# Tuning a nanobody against a GFA family protein

The surface this nanobody covers mixes strand and loop, with aromatic side chains, methionines and prolines lying among charged residues. It belongs to a GFA family protein from Sphingomonadaceae. All structures and binding outcomes here are computed predictions, not experimental measurements.

Target sequence: MIIASCHCGGVELELPRAPEEILQCNCSICRKSGFMGVYYRDGEVAVRGAVDGYVRSDMAEPPCMTMWRCKTCGILTHWTLLDEWPYADMPRPDRMGVNARLLDPALIEGLPVQHNDGASM

Starting nanobody: QVQLVESGGGLVQPRGSLRLSCAASGFTSSFFYISWYRQAPGKEREMVSTIGYFDDEINYSDSVKGRFTISRDNAKNTVYLHMNSLKPEDTAVYYCNAFSFHHRPWGQGTQVTVSS

Predicted complex (target, then binder):
Amino acid sequence: MIIASCHCGGVELELPRAPEEILQCNCSICRKSGFMGVYYRDGEVAVRGAVDGYVRSDMAEPPCMTMWRCKTCGILTHWTLLDEWPYADMPRPDRMGVNARLLDPALIEGLPVQHNDGASM
Amino acid sequence: QVQLVESGGGLVQPRGSLRLSCAASGFTSSFFYISWYRQAPGKEREMVSTIGYFDDEINYSDSVKGRFTISRDNAKNTVYLHMNSLKPEDTAVYYCNAFSFHHRPWGQGTQVTVSS
């Protein structure tokens, strides 16, 4: 069990295991916010504390993802997919993302980084 | 720029095997799914198999279950379709498709022909 928190401590994420890789995307929200992704299955990360959601407005498709931030200090903590999945031809993925910057640096130091070209998508 | 390039198609005898490859440039694990589709002459394009980020996010159409296996090699940014026990009905152009946040890129396709 691993606890990650925002800067003020108001939001805590309980992770079931340490991440094994980092997914670093160059898309506009990741570039502007500094978000570094690690993926977990939907529901295996317990989130405690008050968060605000931003349903991503930069998608060309129906929006499918909410970016969450601490309501107090504004740090982006995680993303989730909408419960009402908008794509009929594709099942909802069992996936959510956690901001690796919230973890103890010792847990992420030396991990492989997968660079994704989200800006071209 | 994300591109998908299929390879491995060809002419094969019935009950034969082929391995198709879908090489992705510019991303590895950020897509929701990578899928194989196929289109036979005069038919609608149909889904064959889909793979997500996690190992248990694998699906097959009923027509290929038990004969085809999808897998991935993240180090090579490549998804494979292992096709066994091939039948003439499997003759089609096979396309790789990725589903991500913004776009659903398609490859150019690779022809699989199962001769009699």
């Amino acid at each position: 069990m691993i606890i990650a928190s925002c800067h003020c401590g108001g939001v805590e994420l309980e992770l079931p295991r340490a991440p094994e890789e980092i997914l670093q995307c160059n898309c506009s929200i990741c570039r502007k916010s500094g978000f570094m992704g690690v993926y977990y299955r939907d529901g295996e990360v317990a989130v405690r504390g008050a968060v605000d959601g931003y349903v991503r407005s930069d998608m060309a498709e129906p929006p499918c993802m909410t970016m969450w931030r601490c309501k107090t200090c504004g740090i982006l903590t995680h993303w989730t997919l909408l419960d009402e999945w908008p794509y009929a031809d594709m099942p909802r993925p069992d996936r959510m993302g956690v901001n690796a910057r919230l973890l103890d640096p010792a847990l992420i130091e030396g991990l492989p980084v997968q660079h994704n070209d989200g800006a071209s998508m | 720029q994300v591109q998908l390039v299929e390879s491995g198609g060809g002419l094969v005898q019935p009950r034969g095997s082929l391995r198709l490859s879908c090489a992705a440039s510019g991303f590895t694990s950020s897509f929701f799914y990578i899928s194989w589709y196929r289109q036979a002459p005069g038919k609608e394009r149909e889904m064959v198999s889909t793979i997500g980020y996690f190992d248990d996010e694998i699906n097959y159409s009923d027509s290929v279950k038990g004969r085809f296996t999808i897998s991935r090699d993240n180090a090579k940014n490549t998804v494979y379709l292992h096709m066994n026990s091939l039948k003439p009905e499997d003759t089609a152009v096979y396309y790789c498709n990725a589903f991500s946040f913004h776009h659903r890129p398609w490859g150019q396709g690779t022809q699989v022909t199962v001769s009699s």

Residues are numbered sequentially along each chain, not by an antibody scheme. Each mutant is made from and compared with the current lead, initially the starting nanobody.

## F31D+E57Y

Problem: What follows from F31D in CDR1 with E57Y in CDR2?

Solution: The modelled interaction gets weaker. Binder E57 had a salt bridge to target R95 and a hydrogen bond to the target's D94 backbone; tyrosine instead rests on target P91. Binder D31 loses the backbone hydrogen bond that F31 made to target R95. Either loss could be responsible.

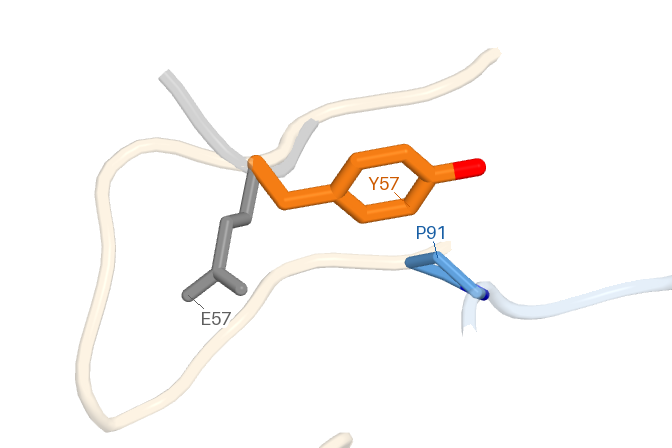
E57Y beside target P91, with the old binder overlaid on the new pose, the old side chain gray, the new one orange and target residues blue. Dashes in these pictures mark polar contacts in a single prediction; some don't hold up in repeat predictions, and the text doesn't count them.

## E57W

Problem: How does tryptophan do at position 57?

Solution: It weakens the modelled interaction. The ring lies against target M90 and P91, but the glutamate's polar bonds disappear and the pose shifts. Nonpolar contact seems a poor exchange for an acid beside target R95.

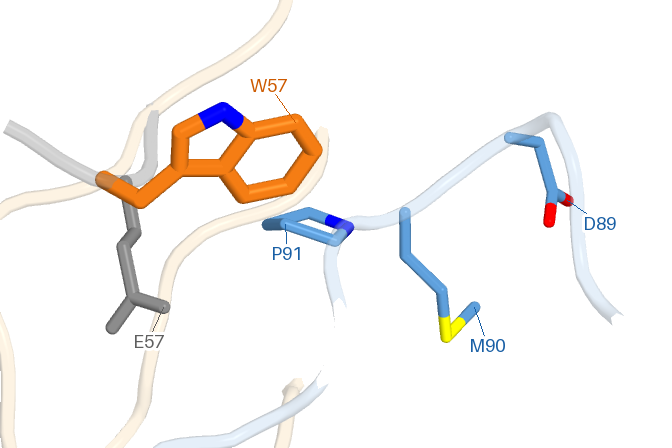
E57W near target D89, M90 and P91, with the old binder overlaid on the new pose.

## F54W+H102N

Problem: What about F54W in CDR2 with H102N in CDR3?

Solution: The modelled interaction becomes weaker. Binder F54 lay against target Y39, Y40 and R41, whereas tryptophan meets Y39 and R95. Binder N102 only grazes target M121, where histidine had nestled. The two effects cannot be separated.

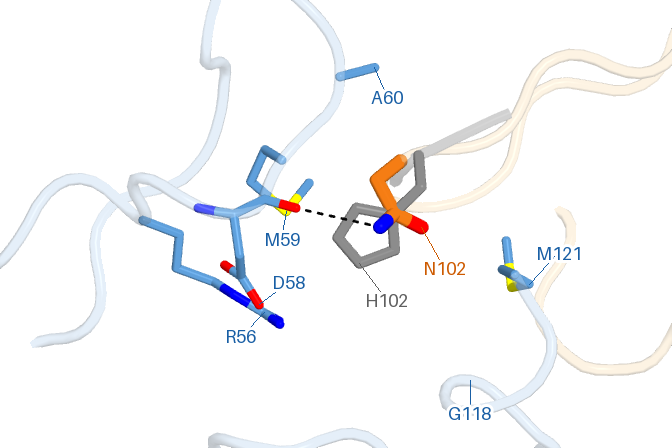
H102N with target R56, D58, M59, A60, G118 and M121.

## R104K

Problem: Can lysine stand in for arginine in CDR3?

Solution: The modelled interaction is about the same, and the current lead stays. The salt bridge to target D89 fades to a glancing contact, suggesting that the bridge is dispensable, at least while the positive charge remains.

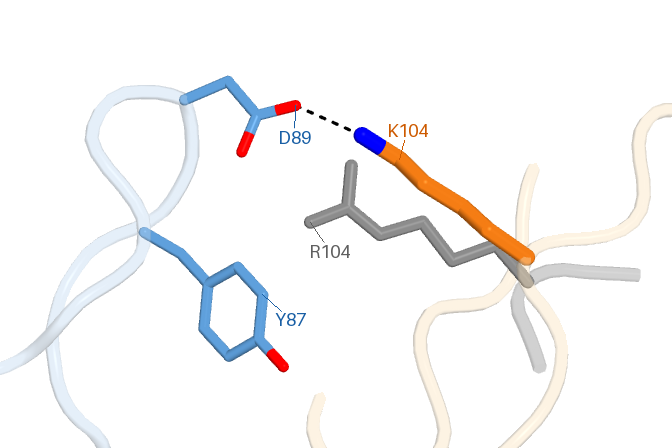
R104K near target Y87 and D89.

## Y53F

Problem: What does removing this CDR2 hydroxyl do?

Solution: The modelled interaction weakens. Binder Y53 hydrogen-bonded to target E21 and lay against Y39 and R95; phenylalanine holds no lasting contact. In this design, the hydroxyl probably keeps the ring in place.

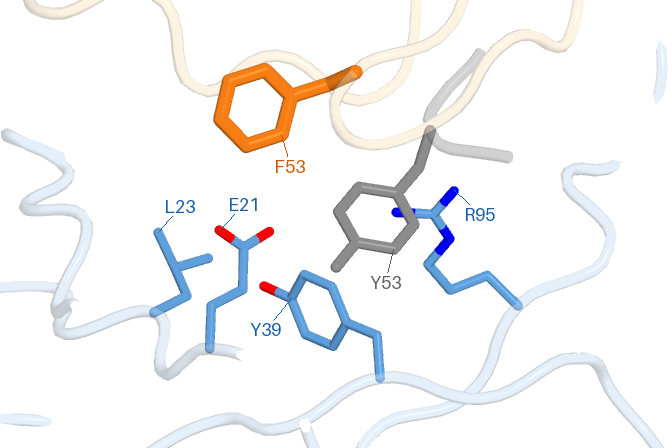
Y53F with target E21, L23, Y39 and R95.

## Y53F+R104F

Problem: And if Y53F is paired with R104F?

Solution: Again the modelled interaction is weaker, and the placement is too uncertain to read new contacts. Phenylalanines cannot supply the earlier polar bonds to target E21 and D89.

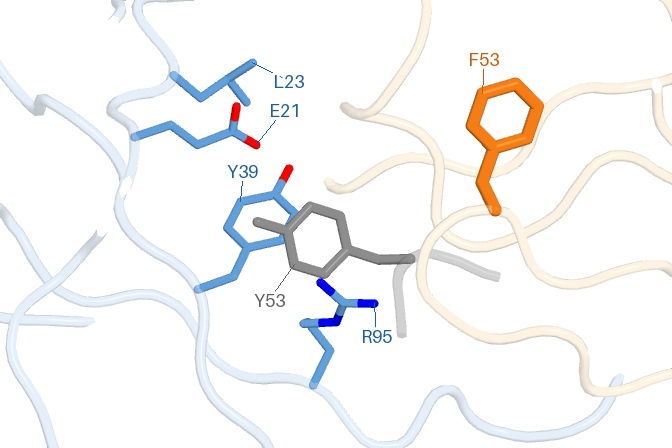
Y53F in the double mutant, near target E21, L23, Y39 and R95.

## F27Y+F32M+Y53R+F99I

Problem: How does the binder respond to F27Y+F32M+Y53R+F99I, spread over all three CDRs?

Solution: The modelled interaction gets much weaker, with no reliable pose. Binder F32 had covered target L81 and P93, and binder F99 target W85, Y87 and M90. Losing these rings may cost nonpolar contact, but no single mutation can be blamed.

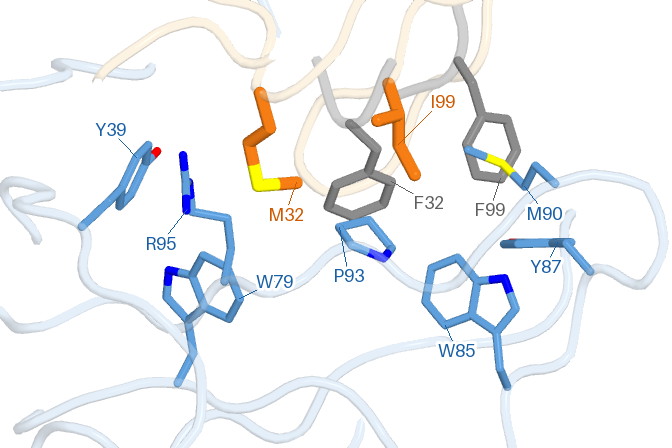
F32M and F99I with target Y39, W79, W85, Y87, M90, P93 and R95.

## F32W+S35T+E57Q+R104Y

Problem: What comes of F32W+S35T+E57Q+R104Y?

Solution: A weaker modelled interaction results. Binder W32 reaches further, adding target C64 and W85, while binder T35 has no steady partner. Binder Q57 and Y104 give up the salt bridges to target R95 and D89, which may outweigh the larger ring.

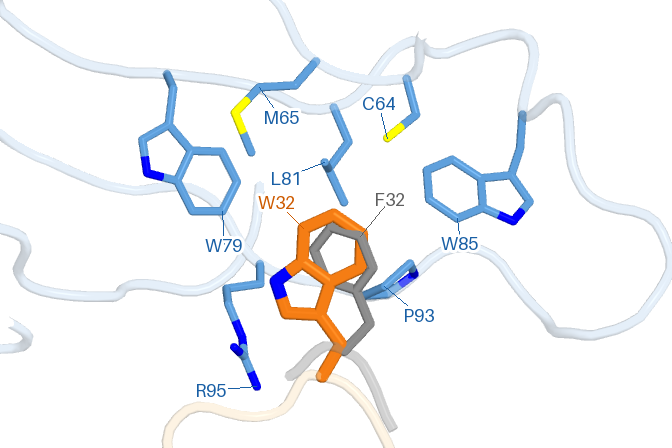
F32W among target C64, M65, W79, L81, W85, P93 and R95.

## S30A

Problem: Does the serine hydroxyl in CDR1 matter?

Solution: The modelled interaction is essentially unchanged, so the mutation is not kept. Alanine sits against target N116 as serine did, apparently needing no hydroxyl.

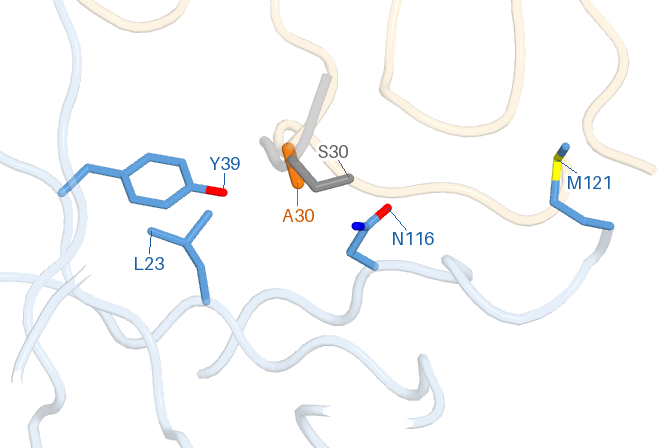
S30A near target L23, Y39, N116 and M121.

## F54L

Problem: How does leucine compare with phenylalanine at position 54?

Solution: With leucine, the modelled interaction is weaker. Like tryptophan, it meets target Y39 and R95 but leaves Y40 and R41. Binder F31 and F32 also lose their backbone bonds to target R95, so hydrophobicity alone seems insufficient here.

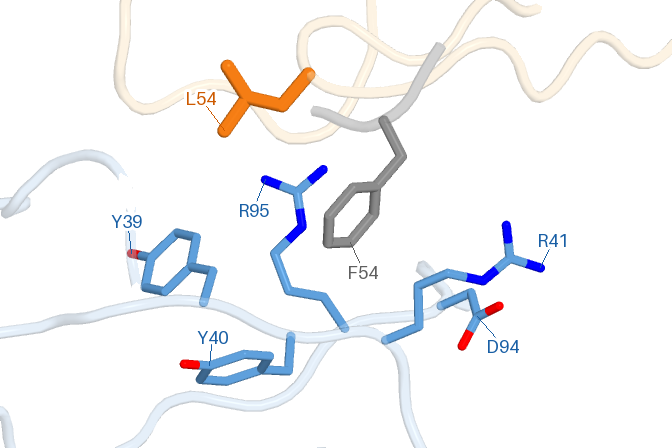
F54L with target Y39, Y40, R41, D94 and R95.

## S100V

Problem: What does valine do in place of this CDR3 serine?

Solution: The modelled interaction gets stronger, and this mutant becomes the current lead. Serine had no stable partner, whereas valine presses against target M121, a plausible nonpolar match. Binder F32 also gains target M65 and W79.

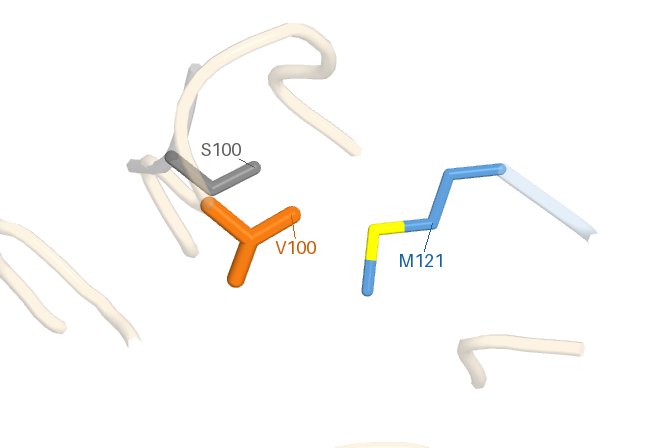
S100V beside target M121.

## G26S+T28K+F99Y+R104Y

Problem: What happens with G26S+T28K in CDR1 and F99Y+R104Y in CDR3?

Solution: The modelled interaction becomes far weaker. The pose moves, and binder positions 26 and 28 lose hydrogen bonds to the target's D117 backbone and Q114. Binder Y99 keeps target M90 but not W85 or Y87, and binder Y104 lacks the salt bridge. The cost may be shared.

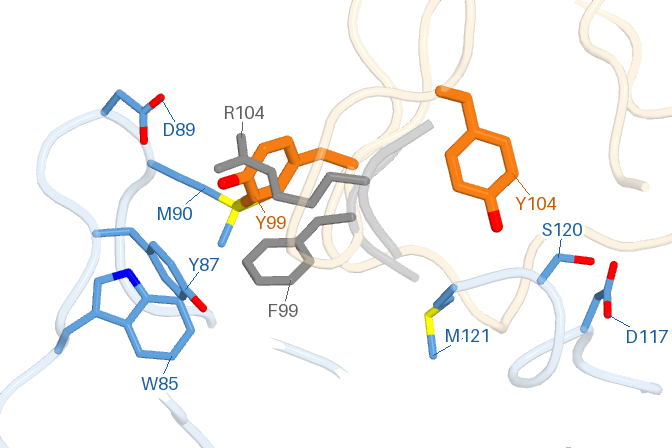
F99Y and R104Y with target W85, Y87, D89, M90, D117, S120 and M121.

## S29E+Y53E

Problem: How do glutamates fare at positions 29 and 53?

Solution: They leave the modelled interaction weaker. Binder E53 forms a salt bridge with target R95 but loses tyrosine's contacts with E21 and Y39, and binder E29 hardly reaches target Q114, which serine touched. Repulsion from target E21 may contribute.

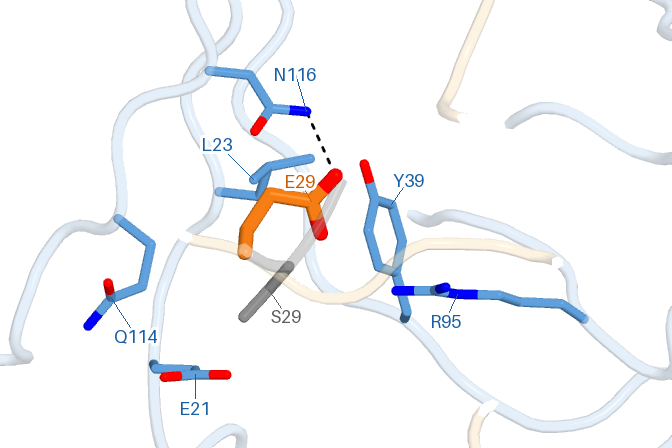
S29E with target E21, L23, Y39, R95, Q114 and N116.

## F27L+S30R+F54H+N59Y

Problem: What is the effect of F27L+S30R in CDR1 with F54H+N59Y in CDR2?

Solution: The modelled interaction strengthens, and all four mutations enter the current lead. Binder R30 trades target N116 for a salt bridge with E21. Binder H54 leaves target Y39 and Y40, keeps R41 and hydrogen-bonds to the D94 backbone, which phenylalanine's ring cannot do. Binder Y59 settles onto target P91, while binder L27 only brushes target N116. No mutation earns the credit alone.

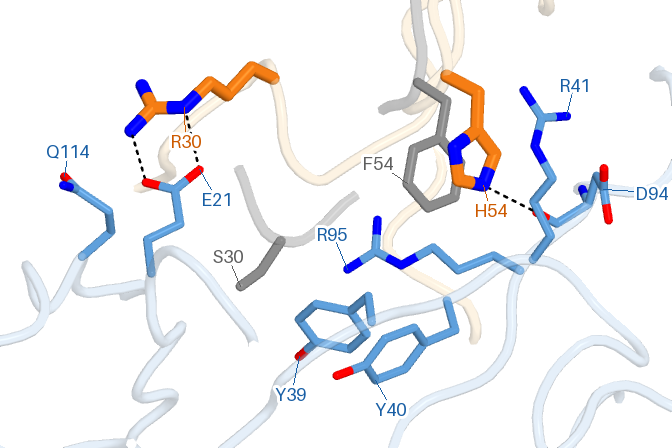
F54H and S30R with target E21, Y39, Y40, R41, D94, R95 and Q114.

## F31N+D56L+F99P+R104L

Problem: Where does F31N+D56L+F99P+R104L take the design?

Solution: The modelled interaction is much weaker, and the binder cannot be placed with confidence. The mutant removes salt bridges to target R41 and D89, binder F31's ring from target L23 and Y39, and binder F99's ring from target W85 and Y87. Proline may also distort CDR3.

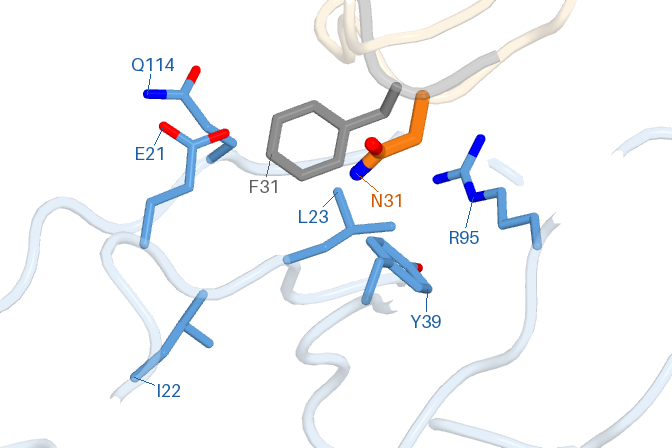
F31N near target E21, I22, L23, Y39, R95 and Q114.

## Y33N+T50S

Problem: What do smaller side chains do at position 33 in CDR1 and 50 in CDR2?

Solution: The modelled interaction holds about level, and neither mutation is carried forward. Binder N33 still touches target P93. Binder positions 50 and 59 let go of target P91, but binder M47 picks up target M90 and P91, perhaps compensating.

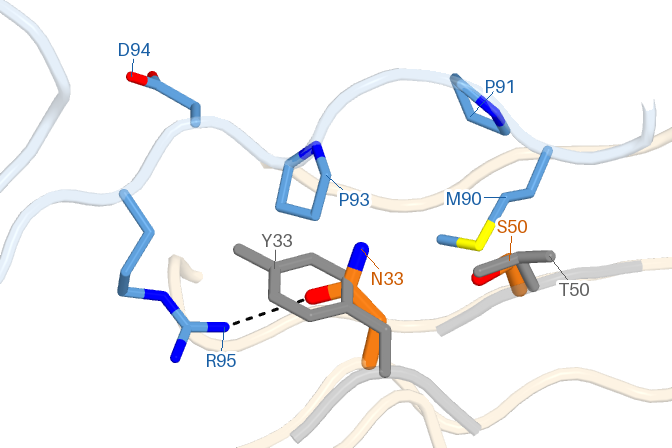
Y33N and T50S with target M90, P91, P93, D94 and R95.

## L27F+Y53H+F99W+R104Y

Problem: How does the ring-rich set L27F+Y53H+F99W+R104Y perform?

Solution: It makes the modelled interaction weaker. Binder F27 adds little, H53 loses target Y39, and W99 loses target Y87. Binder Y104 exchanges target Y87 and D89 for M121. These rings seem to fit less well, though their individual effects are unknown.

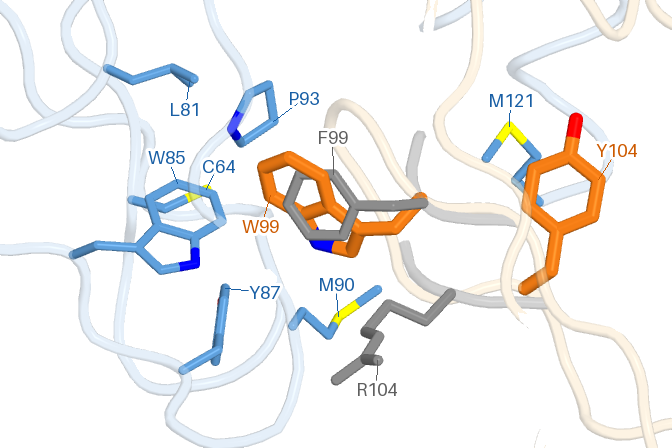
F99W and R104Y with target C64, L81, W85, Y87, M90, P93 and M121.

## Y33N+Y53F

Problem: What happens when Y33N is joined by Y53F?

Solution: The modelled interaction gets stronger, and both are kept. Binder N33 retains target P93, adds M90 and hydrogen-bonds to the P91 backbone. Binder F53 stays against target Y39 and R95. The hydroxyl may now be expendable because binder R30 has taken over target E21, though neither mutation is tried alone in this background.

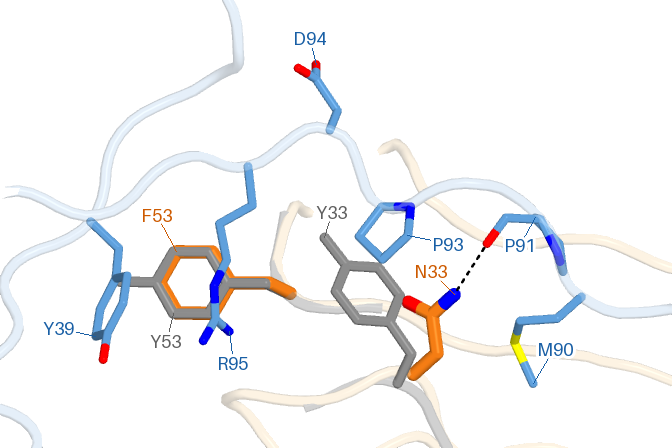
Y33N and Y53F with target Y39, M90, P91, P93, D94 and R95.

## The resulting nanobody

The best design overall carries F27L+S30R+Y33N+Y53F+F54H+N59Y+S100V. Its modelled interaction is far stronger than the starting one, and its interface is predicted with confidence.

Final sequence: QVQLVESGGGLVQPRGSLRLSCAASGLTSRFFNISWYRQAPGKEREMVSTIGFHDDEIYYSDSVKGRFTISRDNAKNTVYLHMNSLKPEDTAVYYCNAFVFHHRPWGQGTQVTVSS

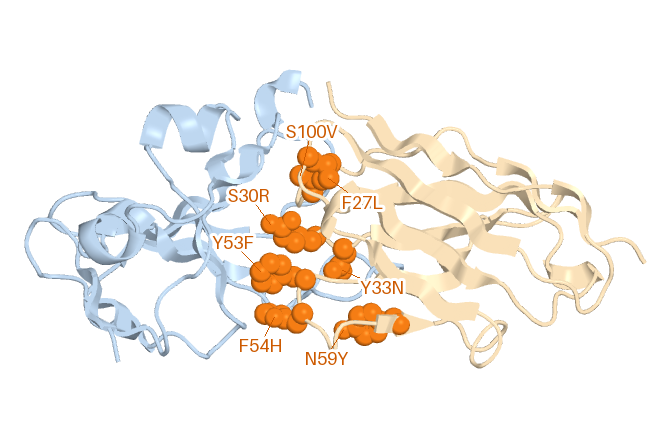
The whole final complex, with the target pale blue, the binder pale orange and side chains that differ from the start as orange spheres.

## What this target wants

The predictions favor nonpolar contact supported by well-placed polar bonds. In the binder, F99 covers target W85, Y87 and M90, F101 covers target M65, W79 and L81, and a small hydrophobic residue at 100 meets target M121. Binder F31 and a tyrosine or phenylalanine at 53 flank target Y39, with the hydroxyl apparently useful while target E21 lacks another partner.

Around these, the favored design sets binder R30 against target E21, D56 against target R41, and R104 against target D89, although lysine does about as well at 104 in the starting design. Binder H54 and E57 bond to the target's D94 backbone, and binder N33 to that of P91.

The predictions discourage aromatics at binder position 57, leucine at 54 and, on evidence from combined mutations only, replacing F31 or F99, charging position 53 or removing the positive charge at 104.